An isoleucine in a loop of the target was where this story began: a greasy side chain, flanked by another isoleucine and a serine, with a binder's helix and strands gathered around it. The target was a DUF306 domain-containing protein from Flavobacterium, and the binder was a 65-residue minibinder. All the structures and outcomes you will meet here were computed, so they are predictions of binding and none is a measurement.

The target sequence was: MIFKKLIKKSIVLTFIVFFFSCHSKVIKEKERLLNRKWMLVEMDSIPSEILIRNNAYIDMTIKNGEASAYLGCNKFNFSYQFKNSNTFSATNIISTKMFCEETAKIEEIFAKLIPKVNSFNATKAHQLELFINEKKKMRFVAADWD

The binder started as: QIKEIKRSKKYEKLFKRALKFIKQYNLKNGEQFVPVTENGEYEFVYVKGKLRLLHNGKLVKEEKL

Structure prediction before any mutation:
């Protein structure tokens, strides 16, 4: 009786570990599919034309967890993480410090928003949305989308 | 002593990020750049082959590249 109970607990524990391992691998594979070049098409109340005209983007294709960004003038880099199918964070943000009158406002807004972004949605094909506390702040389309 | 060690590790971490940033973008001498989320406390200056880290306007670390 005790021996059978011990074997059942071992079998259940083995299945639980297996499920966690398999589930974690699937989530990580899906998150790596998000490692694309993302063209910025919506940010707060900025007219989309300004973002598109300046070819604004976040590029996640170079190294997993490291991104570059460009909004028309200055170069940005940061570390990022997609986690648990809905969590996003950006840290270690660094940029050049050139004054460019045309893009200064959109670069300032991006610099204020990106460290505060805490979630994402990518359920629509070739789109990425970034949120602060459930409020959409940025939307992207994949650069390699026809 | 502990505060000094933590501060030194912070400077090293910032410096490594700046070196990576310079290499990735092939930045040139005379470029100025900043860690965005550090309350404006830090600034990098790349001049005459040297990378300098300023903390609140004071030079705290420098390395010839």

That isoleucine was the target's Ile94. From the binder's first helix, Phe21 lay across it and reached toward the target's Lys75, Phe76 and Asn77, while Gln24 and Tyr25 hydrogen bonded to Asn77. The binder's first strand ran alongside the loop, pairing backbone to backbone with the target's Ile93, Ser95 and Lys97. Each variant was made from the best design so far, which we will call the parent sequence, and was compared with it.

## Tyr25Gly + Leu27Met

With Tyr25Gly + Leu27Met installed, the binder was predicted to be inferior, and the complex could not be modelled with confidence. In the parent sequence, the helix residue Tyr25 had rested against the target's Lys75 and hydrogen bonded to Asn77 and the backbone of Phe76. Leu27, in a loop, had only grazed Lys75 and Thr96. Glycine offers no side chain and tends to destabilize helices, so we might suspect it, but the two substitutions were not separated. Neither was kept.

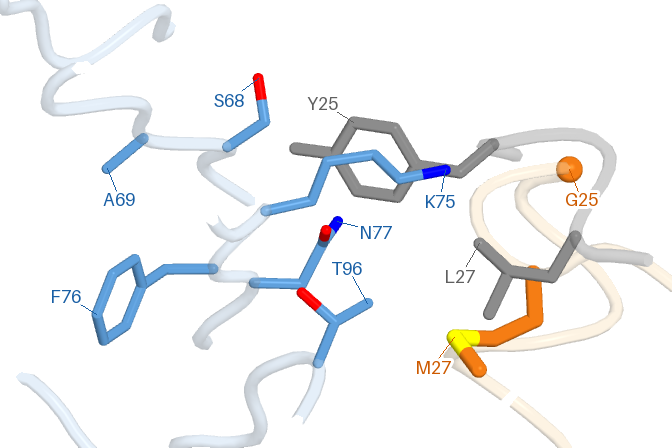
Tyr25Gly + Leu27Met near the target's Lys75, Phe76, Asn77 and Thr96, with old side chains in gray, new ones in orange and target residues in blue. Each close-up shows one of several predicted models, with close polar atoms joined by dashes; only those that persist from model to model count as bonds in the text.

## Arg17Ser

As a variant of the parent sequence, Arg17Ser was a stronger predicted binder. Arg17, on the first helix, had leaned on the target's Asn92, whereas serine just brushed Asn92 and Ile94. So why would less contact help? Perhaps a long, flexible, positive side chain cost more than it gave beside this lysine-rich site, though the contacts did not settle the matter. Ser17 was carried forward.

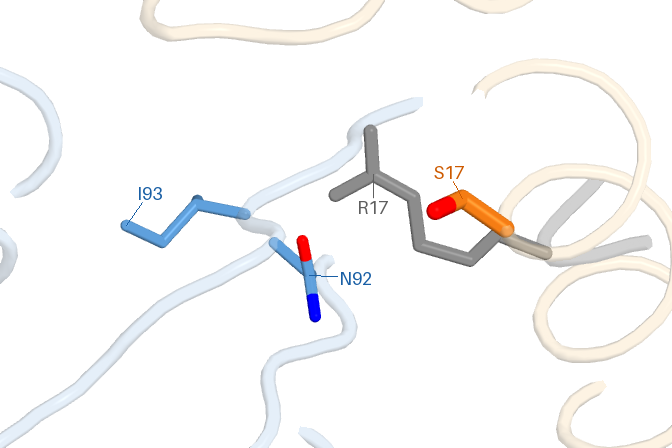
Arg17Ser beside the target's Asn92 and Ile93.

## Glu43Phe

Glu43Phe was expected to weaken binding, and its placement on the target was uncertain. From the binder's second strand, Glu43 had lain against the target's Lys97 and formed a salt bridge with it. A phenyl ring has no negative charge to offer that lysine, which plausibly explained the loss. Glu43 stayed.

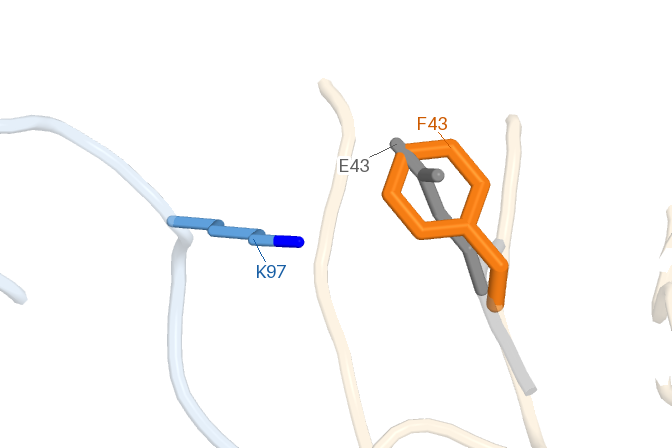
Position 43 with the Glu43Phe substitution, beside the target's Lys97.

## Val34Gln + Pro35Arg

Next came Val34Gln + Pro35Arg, a much looser predicted binder than the parent sequence, with no reliable model of the complex. Both positions sat in the first strand. Val34 had made a backbone hydrogen bond with the target's Ser95 and touched Lys97, while Pro35 had skimmed Ile93 and Ile94. A charged arginine might have been unwelcome beside those isoleucines, but we could not apportion the blame, and the pair was dropped.

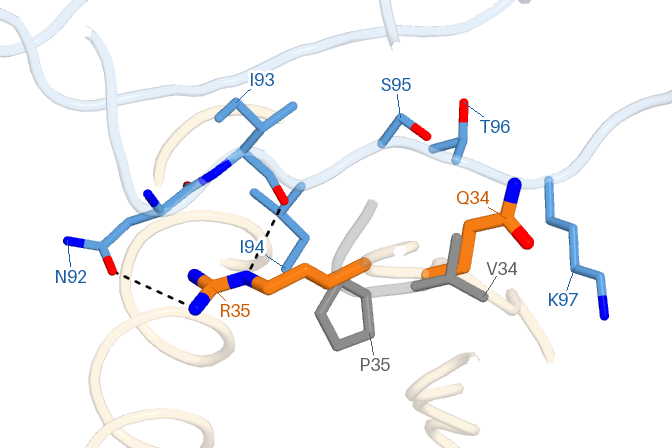
Val34Gln + Pro35Arg along the target's loop from Asn92 to Lys97.

## Leu27His

With Leu27His installed, the binder came out about equivalent in the prediction. Leucine had only just reached the target's Lys75, and histidine made no consistent contact. Elsewhere, the binder's Lys20 settled against Glu66 and Phe33 against Thr96, while Phe21 lost touch with Ser95. This loop position seemed to offer the target little directly, and the parent sequence kept its leucine.

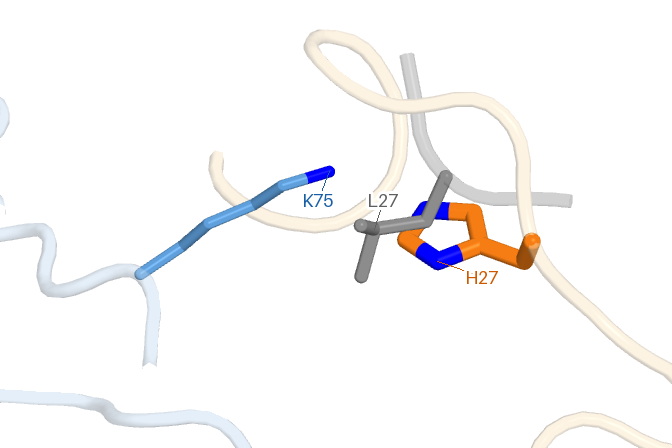
Leu27His near the target's Lys75.

## Pro35Ile + Glu43Lys

Pro35Ile + Glu43Lys made a weaker binder in the model. Isoleucine did sit more firmly against the target's Ile94 than proline had, and the binder's Phe33 picked up Thr96. But Lys43 gave up the salt bridge to Lys97, putting a positive charge where a negative one had been. The binder's Phe21 also slipped from Phe76, and Val36 from Ile93 and Ile94. The charge reversal was a reasonable suspect, given Glu43Phe, although it was not tested alone. Both substitutions were discarded.

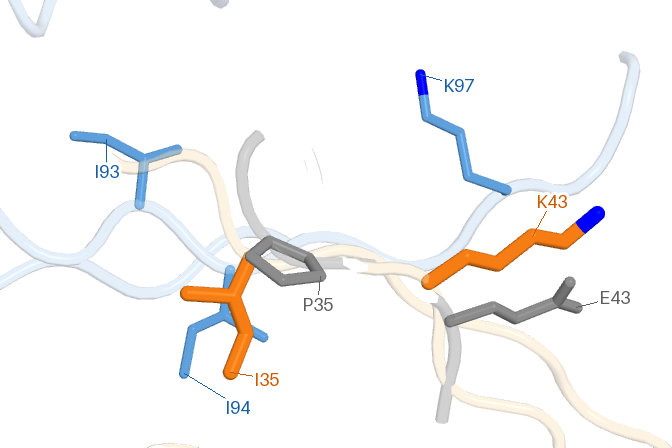
Pro35Ile + Glu43Lys with the target's Ile93, Ile94 and Lys97.

## Val34Arg + Pro35Ala

Val34Arg + Pro35Ala was expected to improve binding. Arg34 preserved the backbone bond to the target's Ser95 and the contact with Lys97, and Ala35 skimmed Ile93 and Ile94 as proline had. Some contacts actually disappeared: the binder's Tyr25 and Gln32 lost their hydrogen bonds to the backbones of Phe76 and Lys97, and Val36 lost its side-chain contact with Ile93.

The contacts, then, did not explain the gain. Removing proline, which constrains the backbone and lacks an amide hydrogen, may have relaxed the strand, but neither substitution could claim the credit alone. Both entered the parent sequence.

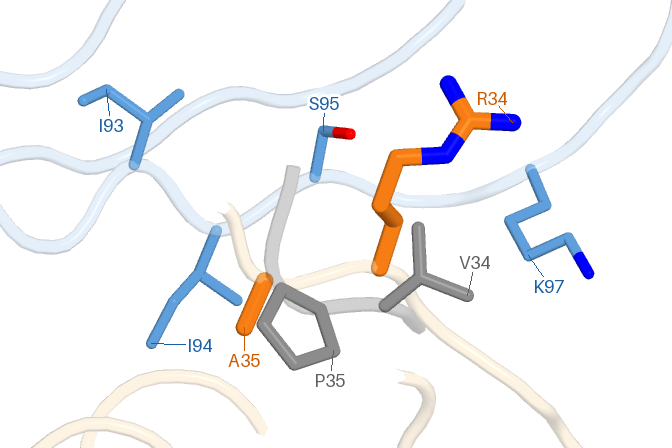
Val34Arg + Pro35Ala alongside the target's Ile93, Ile94, Ser95 and Lys97.

## Phe21Trp + Arg34Glu

We turned to Phe21Trp + Arg34Glu, for which predicted binding was far looser and no trustworthy arrangement emerged. Phe21 had been nestled among the target's Lys75, Phe76, Asn77, Ile94, Ser95 and Thr96, and a larger indole ring may simply not have fitted. Yet the charge at position 34, beside Ser95 and Lys97, was reversed at the same time, so crowding remained a conjecture. The parent sequence stood.

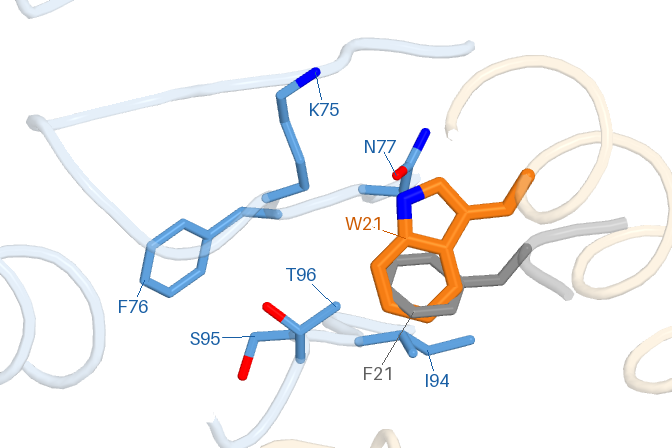
Phe21Trp among the target's Lys75, Phe76, Asn77, Ile94, Ser95 and Thr96.

## Arg34Phe

With Arg34Phe installed, the binder was computed to be inferior. Phenylalanine retained both the backbone bond to the target's Ser95 and the contact with Lys97. That lysine, however, traded its salt bridge with the binder's Glu43 for one with Glu41. Meanwhile Tyr25 recovered its bond to Phe76, and Phe33 touched Thr96. The bulky ring may have disturbed the preferred pairing of charges, and it was not kept.

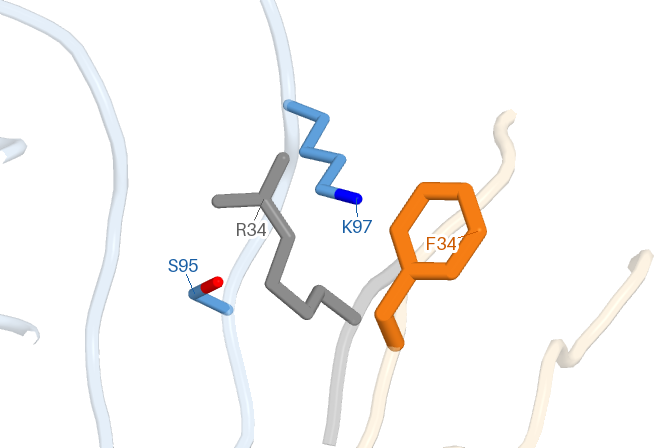
Arg34Phe next to the target's Ser95 and Lys97.

## Gln32Asn

The Gln32Asn variant was predicted to bind about as effectively as the parent sequence. By now this first-strand position made only glancing contact with the target's Lys97, and shortening the amide side chain by one carbon left that unchanged. Gln32 remained.

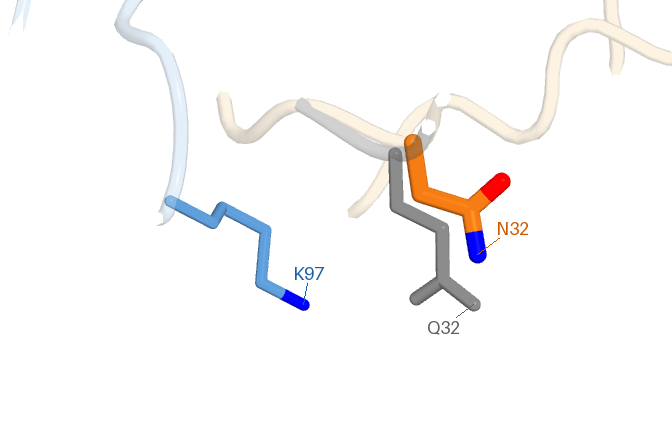
Gln32Asn near the target's Lys97.

## Phe33Thr

Phe33Thr was expected to weaken binding greatly. Notice that threonine still touched the target's Ile94, just as phenylalanine had. The binder's Gln32 even regained its backbone bond with Lys97, although Arg34 lost its contact there. A small, partly polar side chain presumably covered Ile94 less well than an aromatic ring, and may also have supported the binder's own fold less well. Phe33 was retained.

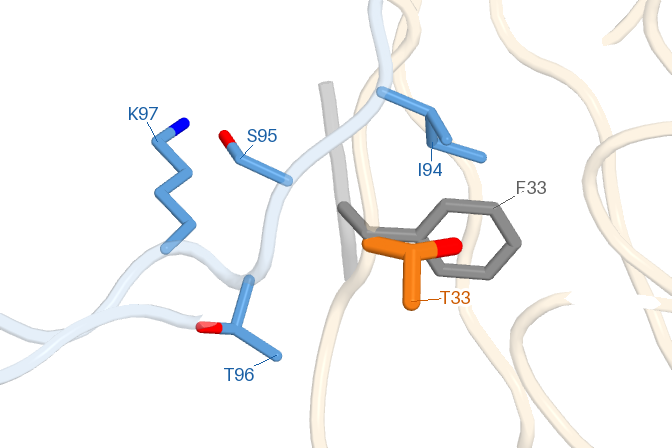
Phe33Thr facing the target's Ile94, Ser95, Thr96 and Lys97.

## Arg34Ser

Then there was Arg34Ser, modelled as roughly as tight a binder as the parent sequence. Serine kept the backbone bond with the target's Ser95 and the contact with Lys97, and the binder's Tyr25 again bonded to the backbone of Phe76. This suggested that neither the length nor the charge of arginine was essential, as you might expect for a bond made through the backbone. With no advantage to serine, Arg34 stayed.

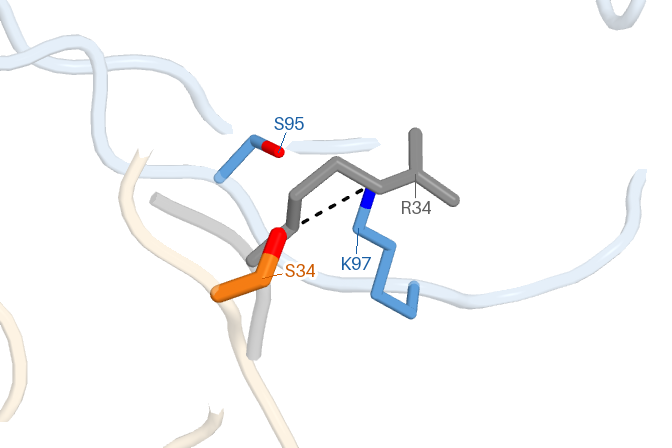
Arg34Ser beside the target's Ser95 and Lys97.

## Leu27Gln

With Leu27Gln installed, the binder was far inferior in the prediction, and its position on the target was left in doubt. Leu27 had made only a faint contact with the target's Thr96, and histidine had been tolerated here in an earlier parent sequence. The contacts offered no explanation, though an effect on the binder's own loop was possible. Leucine was kept.

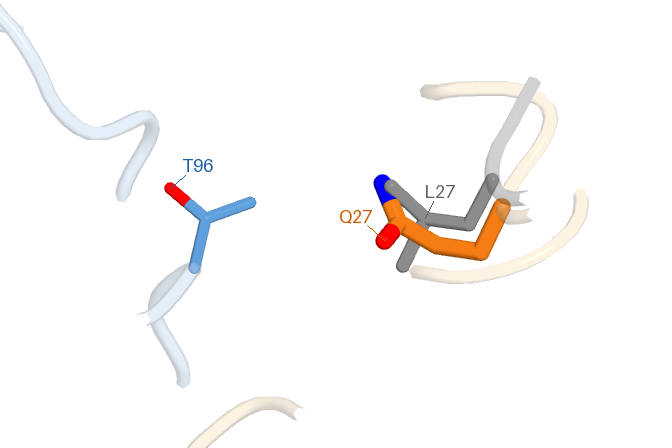
Leu27Gln near the target's Thr96.

## Leu14Asn

As a variant of the parent sequence, Leu14Asn was a much weaker predicted binder, without a dependable bound structure. Leu14, on the first helix, had rested against the target's Asn92. Asparagine is polar and a poor helix former, so it could have undermined both that packing and the helix behind it. The variant was set aside.

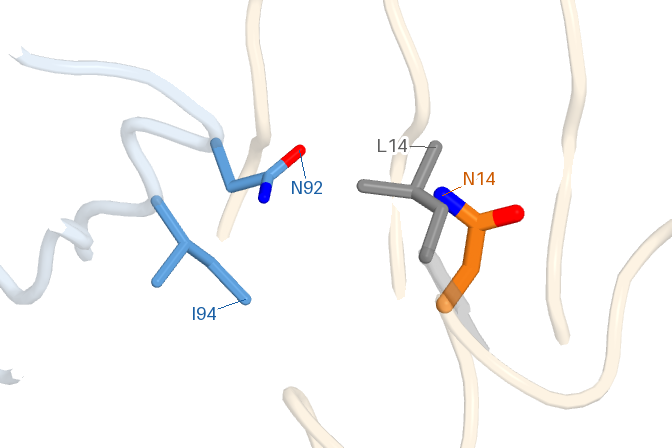
Leu14Asn opposite the target's Asn92 and Ile94.

## Val36Ile

Val36Ile was expected to improve binding greatly. In the parent sequence, Val36 had held the target only through a backbone hydrogen bond with Ile93. Isoleucine kept that bond and extended its side chain to Phe76, Ile93, Ala111 and Pro115. Other binder residues also closed in: Arg34 on Ser95, Glu38 on Pro115 and Phe44 on Ile94.

One extra carbon appeared to fill a hydrophobic hollow between the target's loop, strand and helical residues, while preserving the branched shape that suits a strand. Ile36 was carried forward.

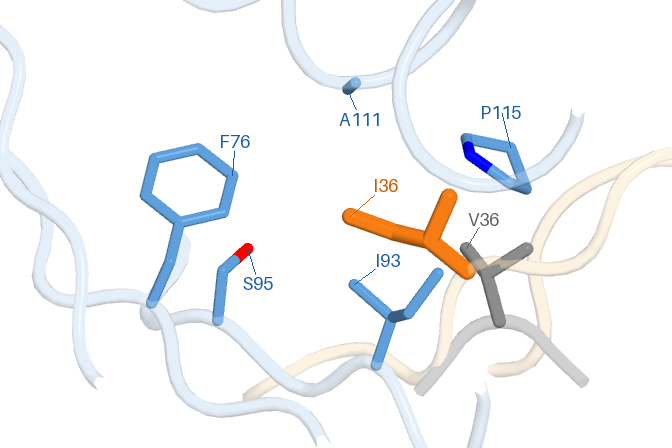
Val36Ile among the target's Phe76, Ile93, Ser95, Ala111 and Pro115.

## Leu14Gln

Here the substitution was Leu14Gln, and the result was a looser predicted binder than the parent sequence. Leu14 now lay against both Asn92 and Ile94 of the target. Glutamine merely grazed Ile94, and the binder's Phe44 lost its own contact with that residue. Because glutamine is comfortable in helices, the two amides tried here together pointed toward a need for hydrophobic packing. Leu14 stayed.

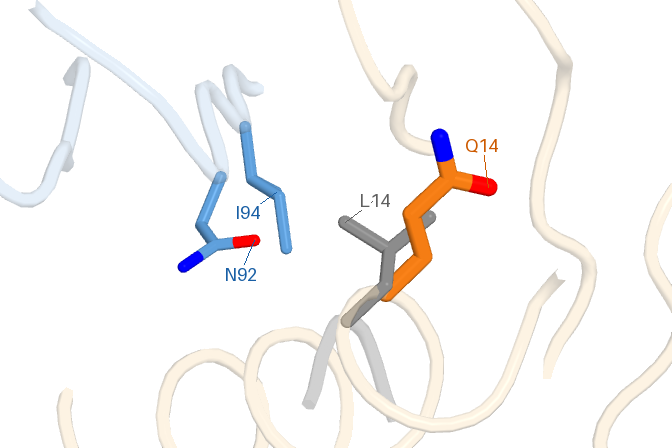
Leu14Gln beside the target's Asn92 and Ile94.

## What the target asked of a binder

The best design overall carried Arg17Ser + Val34Arg + Pro35Ala + Val36Ile. It was predicted to bind far better than the starting design, with a confidently modelled interface.

Its sequence was: QIKEIKRSKKYEKLFKSALKFIKQYNLKNGEQFRAITENGEYEFVYVKGKLRLLHNGKLVKEEKL

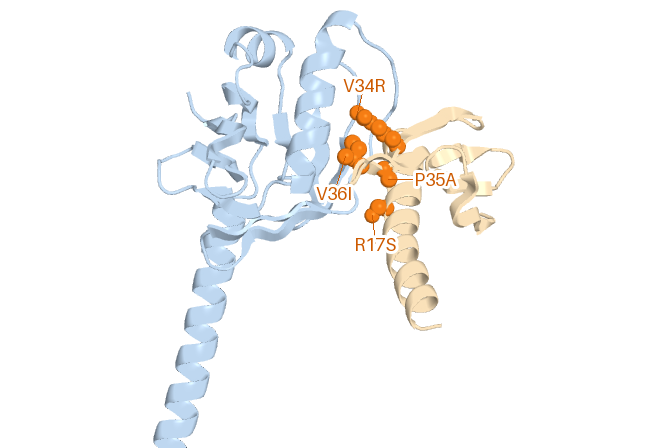
The whole final complex, with the target in pale blue, the binder in pale orange and the side chains that differ from the start as orange spheres.

So what should you take away? The predictions favored a binder that surrounded the target's Ile94 with hydrophobic side chains, here Leu14, Phe21, Phe33 and Phe44. They favored a strand paired with the target's Ile93 and Ser95, carrying isoleucine at position 36 to reach Phe76, Ala111 and Pro115. On that strand, arginine or serine served at position 34, with alanine beside it at 35.

Around this center, the favored design had polar partners: Glu43 for the target's Lys97, Gln24 and Tyr25 for Asn77, and Lys20 for Glu66, although Gln24 and Lys20 were never varied. Position 17 did better with serine than with arginine.

The predictions argued against polar amides at position 14, threonine at 33, phenylalanine at 34, loss of the acid at 43 and, for unexplained reasons, glutamine at 27. Gly25, Trp21, Arg35 and Glu34 also deserved caution, though each appeared only alongside another substitution.